Interviewer: What chemical problem does this site pose for a binder?

Designer: The target, a bacterial YCII-related domain-containing protein, presents a largely helical surface where acidic side chains lie beside nonpolar ones. Greasy patches that shun water thus sit among carboxylates that hold on to it. All structures and binding changes here are computed predictions, not laboratory measurements.

Interviewer: The target sequence is: MLHLLSLHYTGSEEAAEPFVEDHVSYLDRHHRDGTFLVSGQTTPTSIGGAIVAHGVDRATIEQITAQDPFVANGVATYSVTTIIPGRVHPDLAGLLNPAG

The starting minibinder, 87 residues long, is: GRKRRIESPRARELGRELAELVAQLERRMPEFSRLFRRMKRTLLSPYLTYEEAERTEDTYYYFQGEATPEELERARRAFRELKRLLR

Here is the predicted structure of the unmutated complex.
Amino acid sequence: MLHLLSLHYTGSEEAAEPFVEDHVSYLDRHHRDGTFLVSGQTTPTSIGGAIVAHGVDRATIEQITAQDPFVANGVATYSVTTIIPGRVHPDLAGLLNPAG
Amino acid sequence: GRKRRIESPRARELGRELAELVAQLERRMPEFSRLFRRMKRTLLSPYLTYEEAERTEDTYYYFQGEATPEELERARRAFRELKRLLR
Repeated sequence: MLHLLSLHYTGSEEAAEPFVEDHVSYLDRHHRDGTFLVSGQTTPTSIGGAIVAHGVDRATIEQITAQDPFVANGVATYSVTTIIPGRVHPDLAGLLNPAG
Repeated sequence: GRKRRIESPRARELGRELAELVAQLERRMPEFSRLFRRMKRTLLSPYLTYEEAERTEDTYYYFQGEATPEELERARRAFRELKRLLR
């Protein structure tokens, strides 16, 4: 399963400032454990961010998003879109299907 | 932190270079000025630790979309060398 996580600020981007370092640590943790493949701020950054996640079921990724310091402190929310990958670029196939 | 003063002039020079790179992010994103001012203060401290440099580096890259390719290359080299000197 691949999860597309869209993060939207509930208010201003500035309201998230006190929680940015905790949010970065949260992102690093899940990049290190392999769950987050890509993360980035939107363009423009005032909208929010996006994450490509993998390797866990839908219920687990929803728990992970709820633990984001931005969500826990009410400055952002996630929308989650879960797909079963249909077509995959050859360079990503091993990453998305490590068992085979 | 309260322990060890940096004795390497090169490490102090790298901290100043990195603080200037953070100032460019601050100019482009004034809505995060408190964060960027704290990052600069950390990089300019004569008591900067490896762990503080690493956390500051992670936060710098969180904003990498607001930096030029040249600034990113300078930051990457400077953080790598600074952390080596702080070990």

What does E31Q do, in the binder's loop before helix 2?

Designer: The modelled interaction gets stronger, and the swap is kept. Binder E31 rests against target E14 with its negative charge close to target E13. Glutamine touches both and hydrogen bonds to E13, so a likely repulsion gives way to a favorable polar contact.

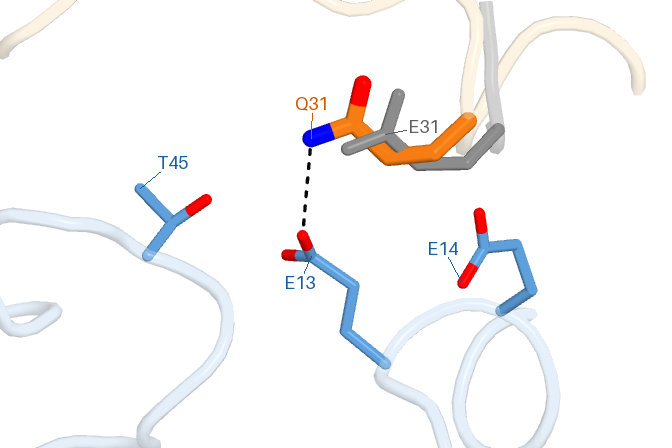
E31Q near target E13 and E14, with the old side chain gray, the new one orange and target residues blue. Throughout, dashed lines are the polar contacts of just the one model drawn; a bond that most other predictions lack is treated as absent in the text.

Interviewer: And S33D, in helix 2?

Designer: Computed binding is about level, so S33 stays. Serine only grazes target E17. Aspartate puts a like charge near that residue, apparently at little cost in this peripheral position.

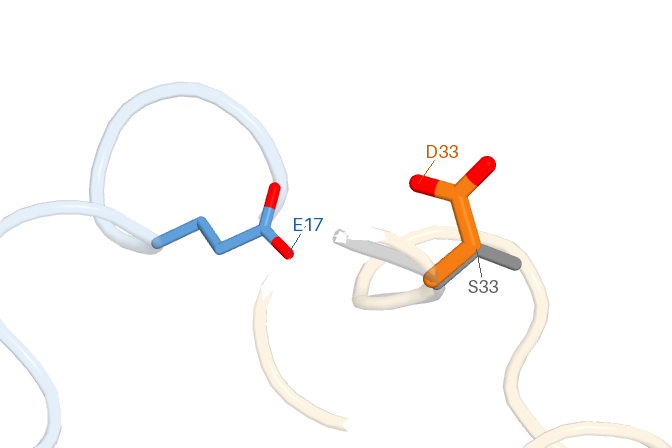
S33D beside target E17.

Interviewer: What about L35R/D58R, in helices 2 and 3?

Designer: The pair is predicted to destabilize the complex and is dropped. Binder R35 forms salt bridges with target E17 and E21 but gives up leucine's packing against V20 and E21. Binder R58 removes a like-charge pairing with target D28, only to approach the target's R32. The binder also loses R34's backbone hydrogen bond and R38's salt bridge. Neither swap can be blamed alone.

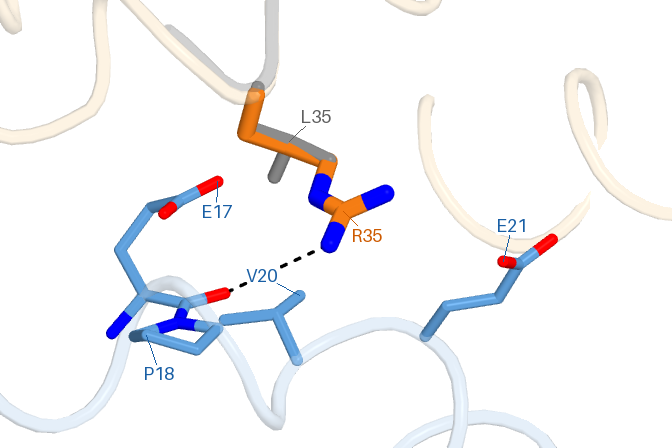
L35R with target E17, V20 and E21.

Interviewer: How does R38K/E66Q fare, in those same helices?

Designer: Computed binding goes up, and both swaps join the best design so far. Binder K38 retains arginine's salt bridge to target E21 and also lies against that residue. Binder position 66 hardly reaches target T45 either way. Closer packing or less negative charge near an acidic target could help, but this mutant cannot separate them.

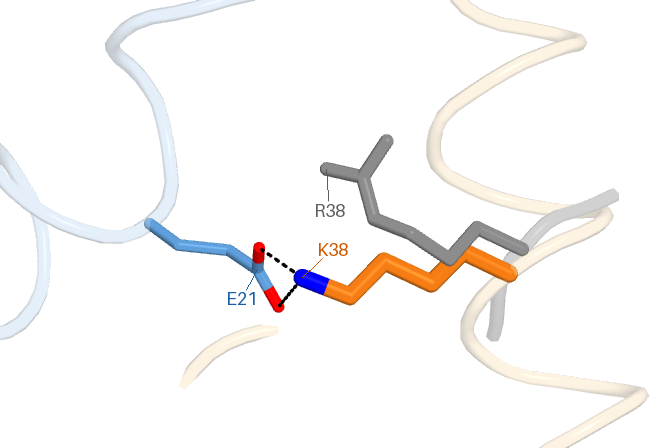
R38K beside target E21.

Interviewer: What happens with T59D, in helix 3?

Designer: The modelled interaction gets weaker, so threonine remains. It only brushes target E21 and V24, whereas aspartate brings a negative charge close to E21. That repulsion probably outweighs a contact gained between binder F32 and target V20.

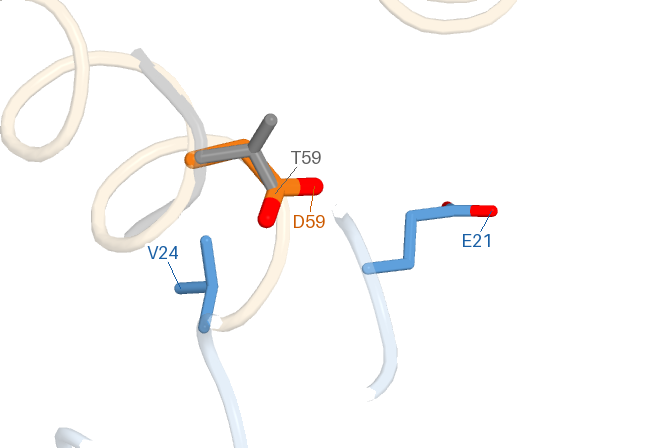
T59D with target E21 and V24.

Interviewer: Back in the loop, what does F32K do?

Designer: It is expected to reduce affinity sharply and is discarded. Phenylalanine lies against target E13 and E17. Lysine forms a salt bridge with E13 but leaves E17, while binder Q31 loses its hold on E13 and binder M29 loses contact with target T45. The ring seems to support the loop's fit in a way a charge pair cannot replace.

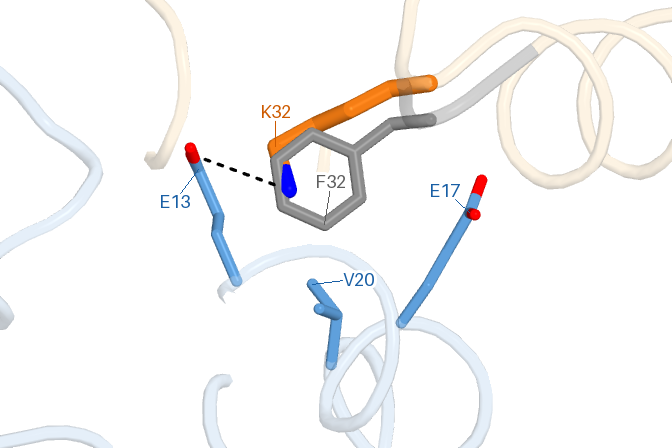
F32K among target E13, E17 and V20.

Interviewer: And the double loop mutant Q31T/F32R?

Designer: Computed binding goes far down, and neither swap is kept. Binder R32 pairs with target E13, but the ring's packing disappears, and binder T31 touches only target E14. Binder M29 again leaves target T45. A new salt bridge from binder R55 to target D22 does not rescue it. The resemblance to F32K suggests that losing the ring matters, though threonine may contribute.

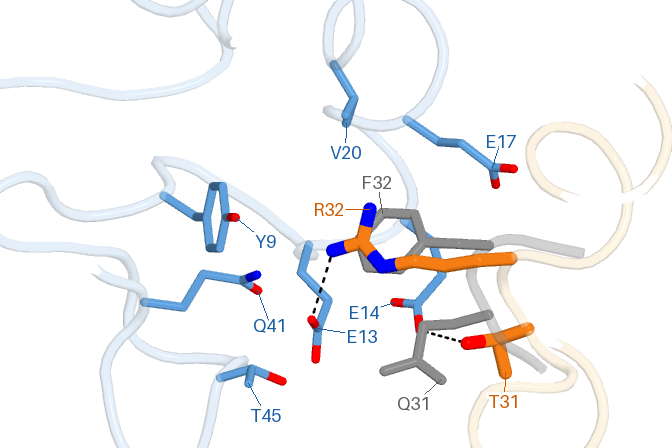
Q31T/F32R with target E13, E14, E17 and T45.

Interviewer: What about M29I, in the same loop?

Designer: It is predicted to destabilize the complex, so methionine stays. Binder M29 reaches target T45, while isoleucine makes no lasting contact with the target. Its shorter, branched side chain may not span the gap.

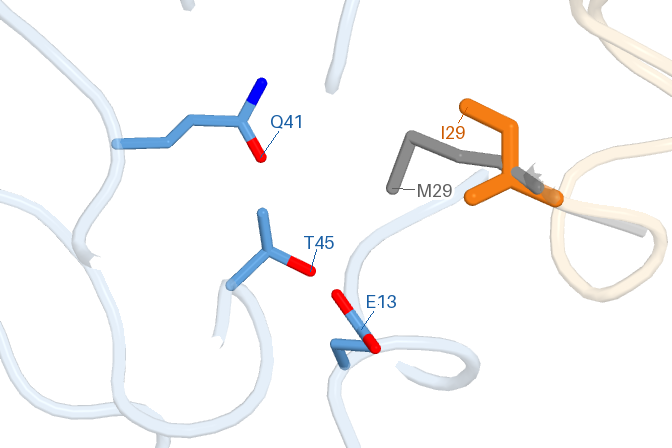
M29I with target E13, Q41 and T45.

Interviewer: And M29V?

Designer: The modelled interaction is again weaker than in the best design so far, and the swap is dropped. Valine also loses target T45. Both replacements are nonpolar, which suggests that methionine's reach and flexibility count for more than greasiness alone.

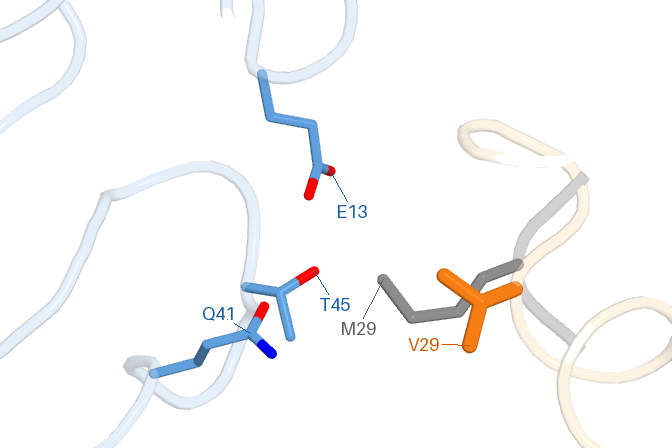
M29V with target E13, Q41 and T45.

Interviewer: What does D58S do, in helix 3?

Designer: This swap is expected to enhance affinity and is carried forward. Binder D58 holds its carboxylate near that of target D28. Serine is small and neutral, and its hydroxyl can donate a hydrogen bond. It makes one to D28, plausibly turning repulsion into attraction.

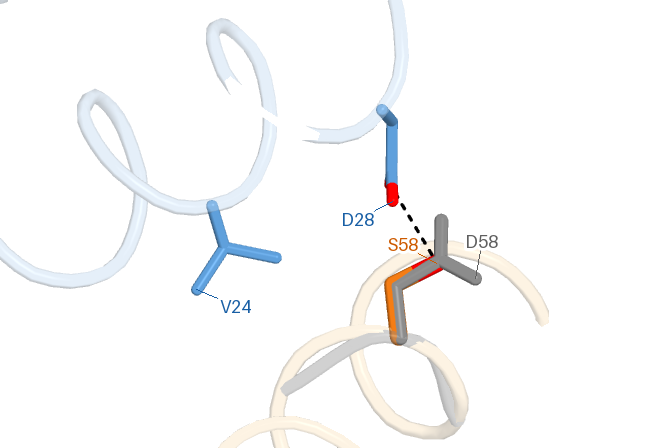
D58S with target V24 and D28.

Interviewer: How about R34K, in helix 2?

Designer: Computed binding is essentially unchanged, and R34 remains. Both residues make a backbone hydrogen bond to target E17, a contact that need not depend on the side chain.

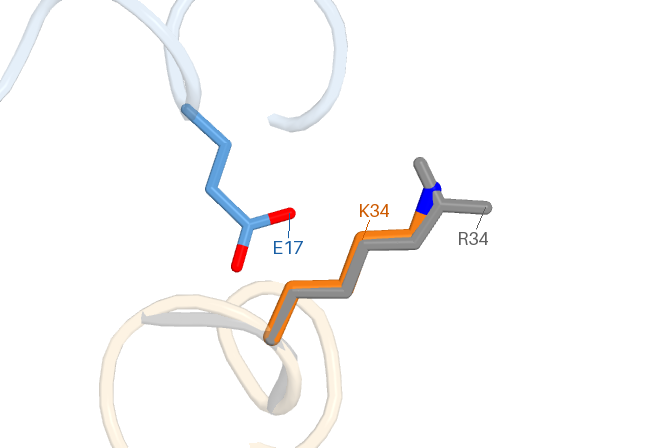
R34K beside target E17.

Interviewer: What comes of F32W, in the loop?

Designer: Computed binding goes down, so phenylalanine is retained. Tryptophan keeps the packing against target E13 and E17 and adds V20, so the contacts do not explain the loss. The bulkier ring may simply fit less comfortably.

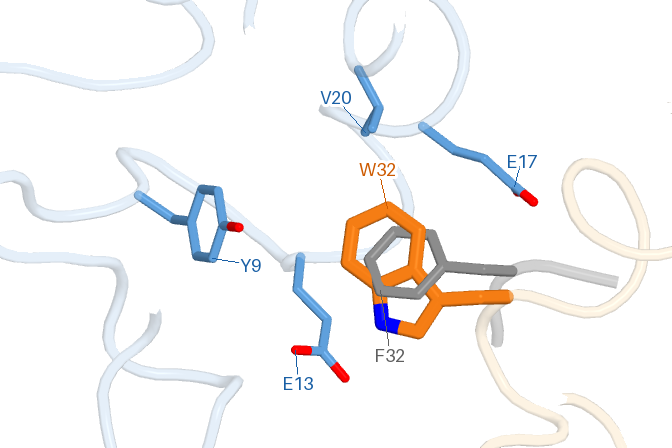
F32W among target Y9, E13, E17 and V20.

Interviewer: And Q31K, next door?

Designer: The modelled interaction holds about steady, and Q31 stays. Lysine still touches target E13 and E14, with a salt bridge to E13 in place of the hydrogen bond. A positive charge appears to offer no advantage over a neutral donor here.

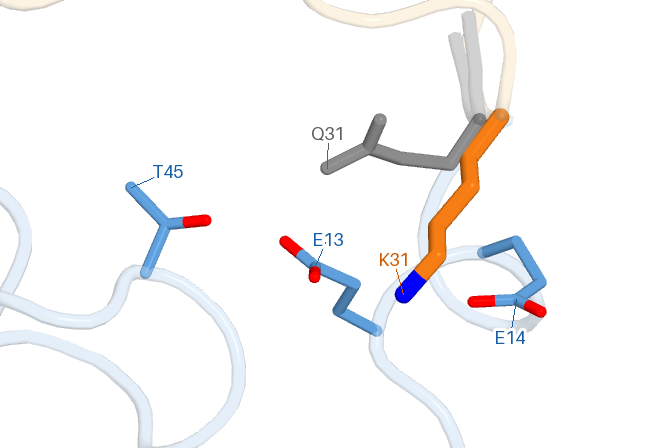
Q31K near target E13 and E14.

Interviewer: How does Y62Q fare, in helix 3?

Designer: The modelled interaction gets much weaker, so tyrosine stays. Binder Y62 nestles against target V20, H23, V24, L27 and Q41, and makes a backbone hydrogen bond to Q41. Glutamine keeps only the contact with V24. A smaller, polar side chain probably cannot cover this largely nonpolar patch as the ring does.

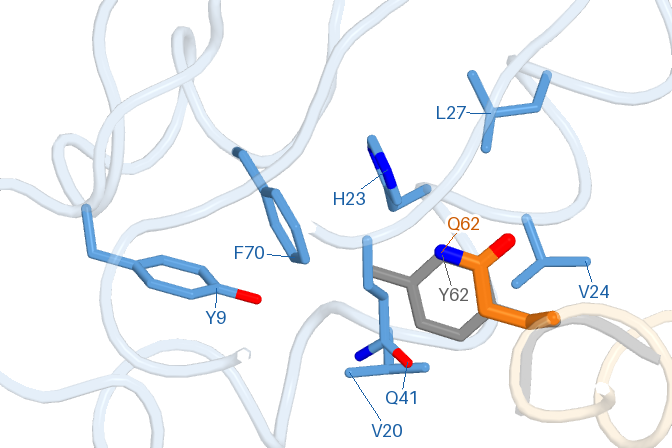
Y62Q among target V20, H23, V24, L27 and Q41.

Interviewer: What does L35K do, in helix 2?

Designer: It is predicted to destabilize the complex greatly and is rejected. Lysine preserves the backbone hydrogen bond and packing with target E17 but loses leucine's contacts with V20 and E21. Binder K38 also stops resting against E21. Both mutants with a positive residue at binder position 35 lose ground, suggesting that this spot needs nonpolar packing despite the surrounding acids.

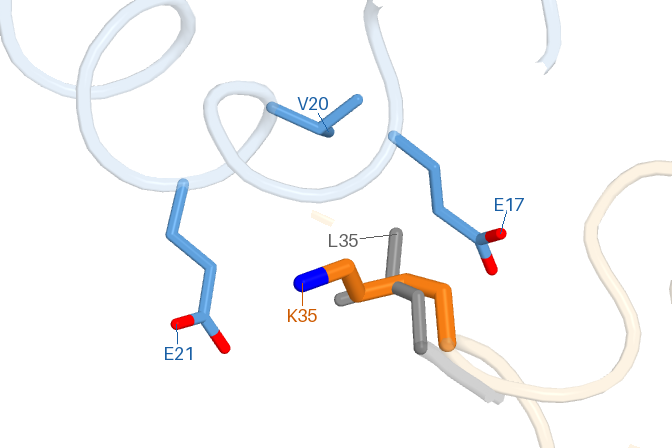
L35K with target E17, V20 and E21.

Interviewer: And S33T/R34Y, in the same helix?

Designer: Computed binding stays about where it is, and neither swap is adopted. Binder T33 gains a backbone hydrogen bond to target E17, which serine scarcely reaches. Binder Y34 keeps arginine's backbone bond and also leans against E17. The extra contacts bring no clear benefit, so these positions seem tolerant, though opposing effects could cancel.

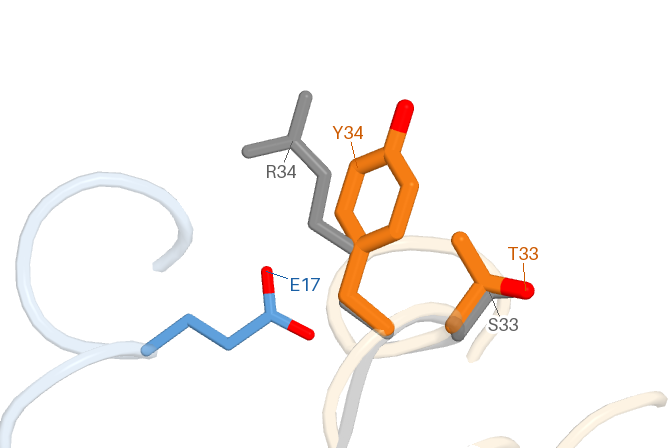
S33T/R34Y beside target E17.

Interviewer: Which design comes out best overall?

Designer: The one carrying E31Q/R38K/D58S/E66Q. Its computed binding is far stronger than the starting design's, and its interface is predicted with confidence.

Its sequence is: GRKRRIESPRARELGRELAELVAQLERRMPQFSRLFRKMKRTLLSPYLTYEEAERTESTYYYFQGQATPEELERARRAFRELKRLLR

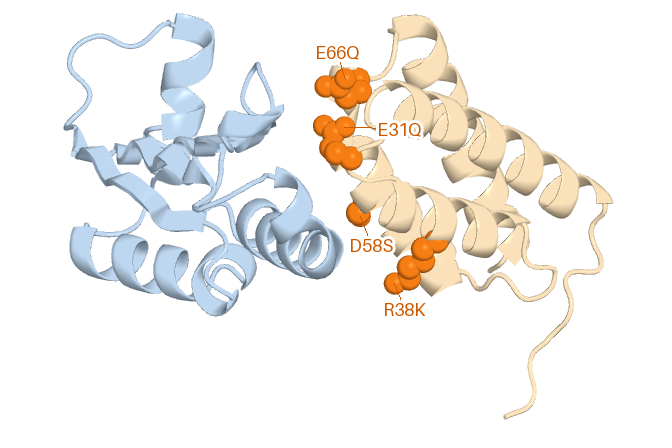
The whole final complex, with the target pale blue, the binder pale orange and the side chains that differ from the start as orange spheres.

Interviewer: So what does this target want from a binder?

Designer: The predictions favor an interface carried by nonpolar packing at binder positions 32, 35 and 62. That means phenylalanine against target E13 and E17, leucine against target E17, V20 and E21, and tyrosine over the patch around target V20, V24 and L27. A long, flexible methionine at binder position 29 extends the contact to target T45.

Around that core, they favor polar partners for the acids: glutamine or lysine at binder position 31 for target E13, and serine at 58 for target D28. Lysine at 38 pairs with target E21, though its benefit is seen only together with E66Q. Binder positions 33 and 34 tolerate every replacement tried.

They disfavor acidic side chains at binder positions 31, 58 and 59, shorter branched ones at 29, a bulkier ring at 32 and loss of the ring at 62. They also weigh against trading the nonpolar residues at 32 or 35 for positive ones, even where a salt bridge results.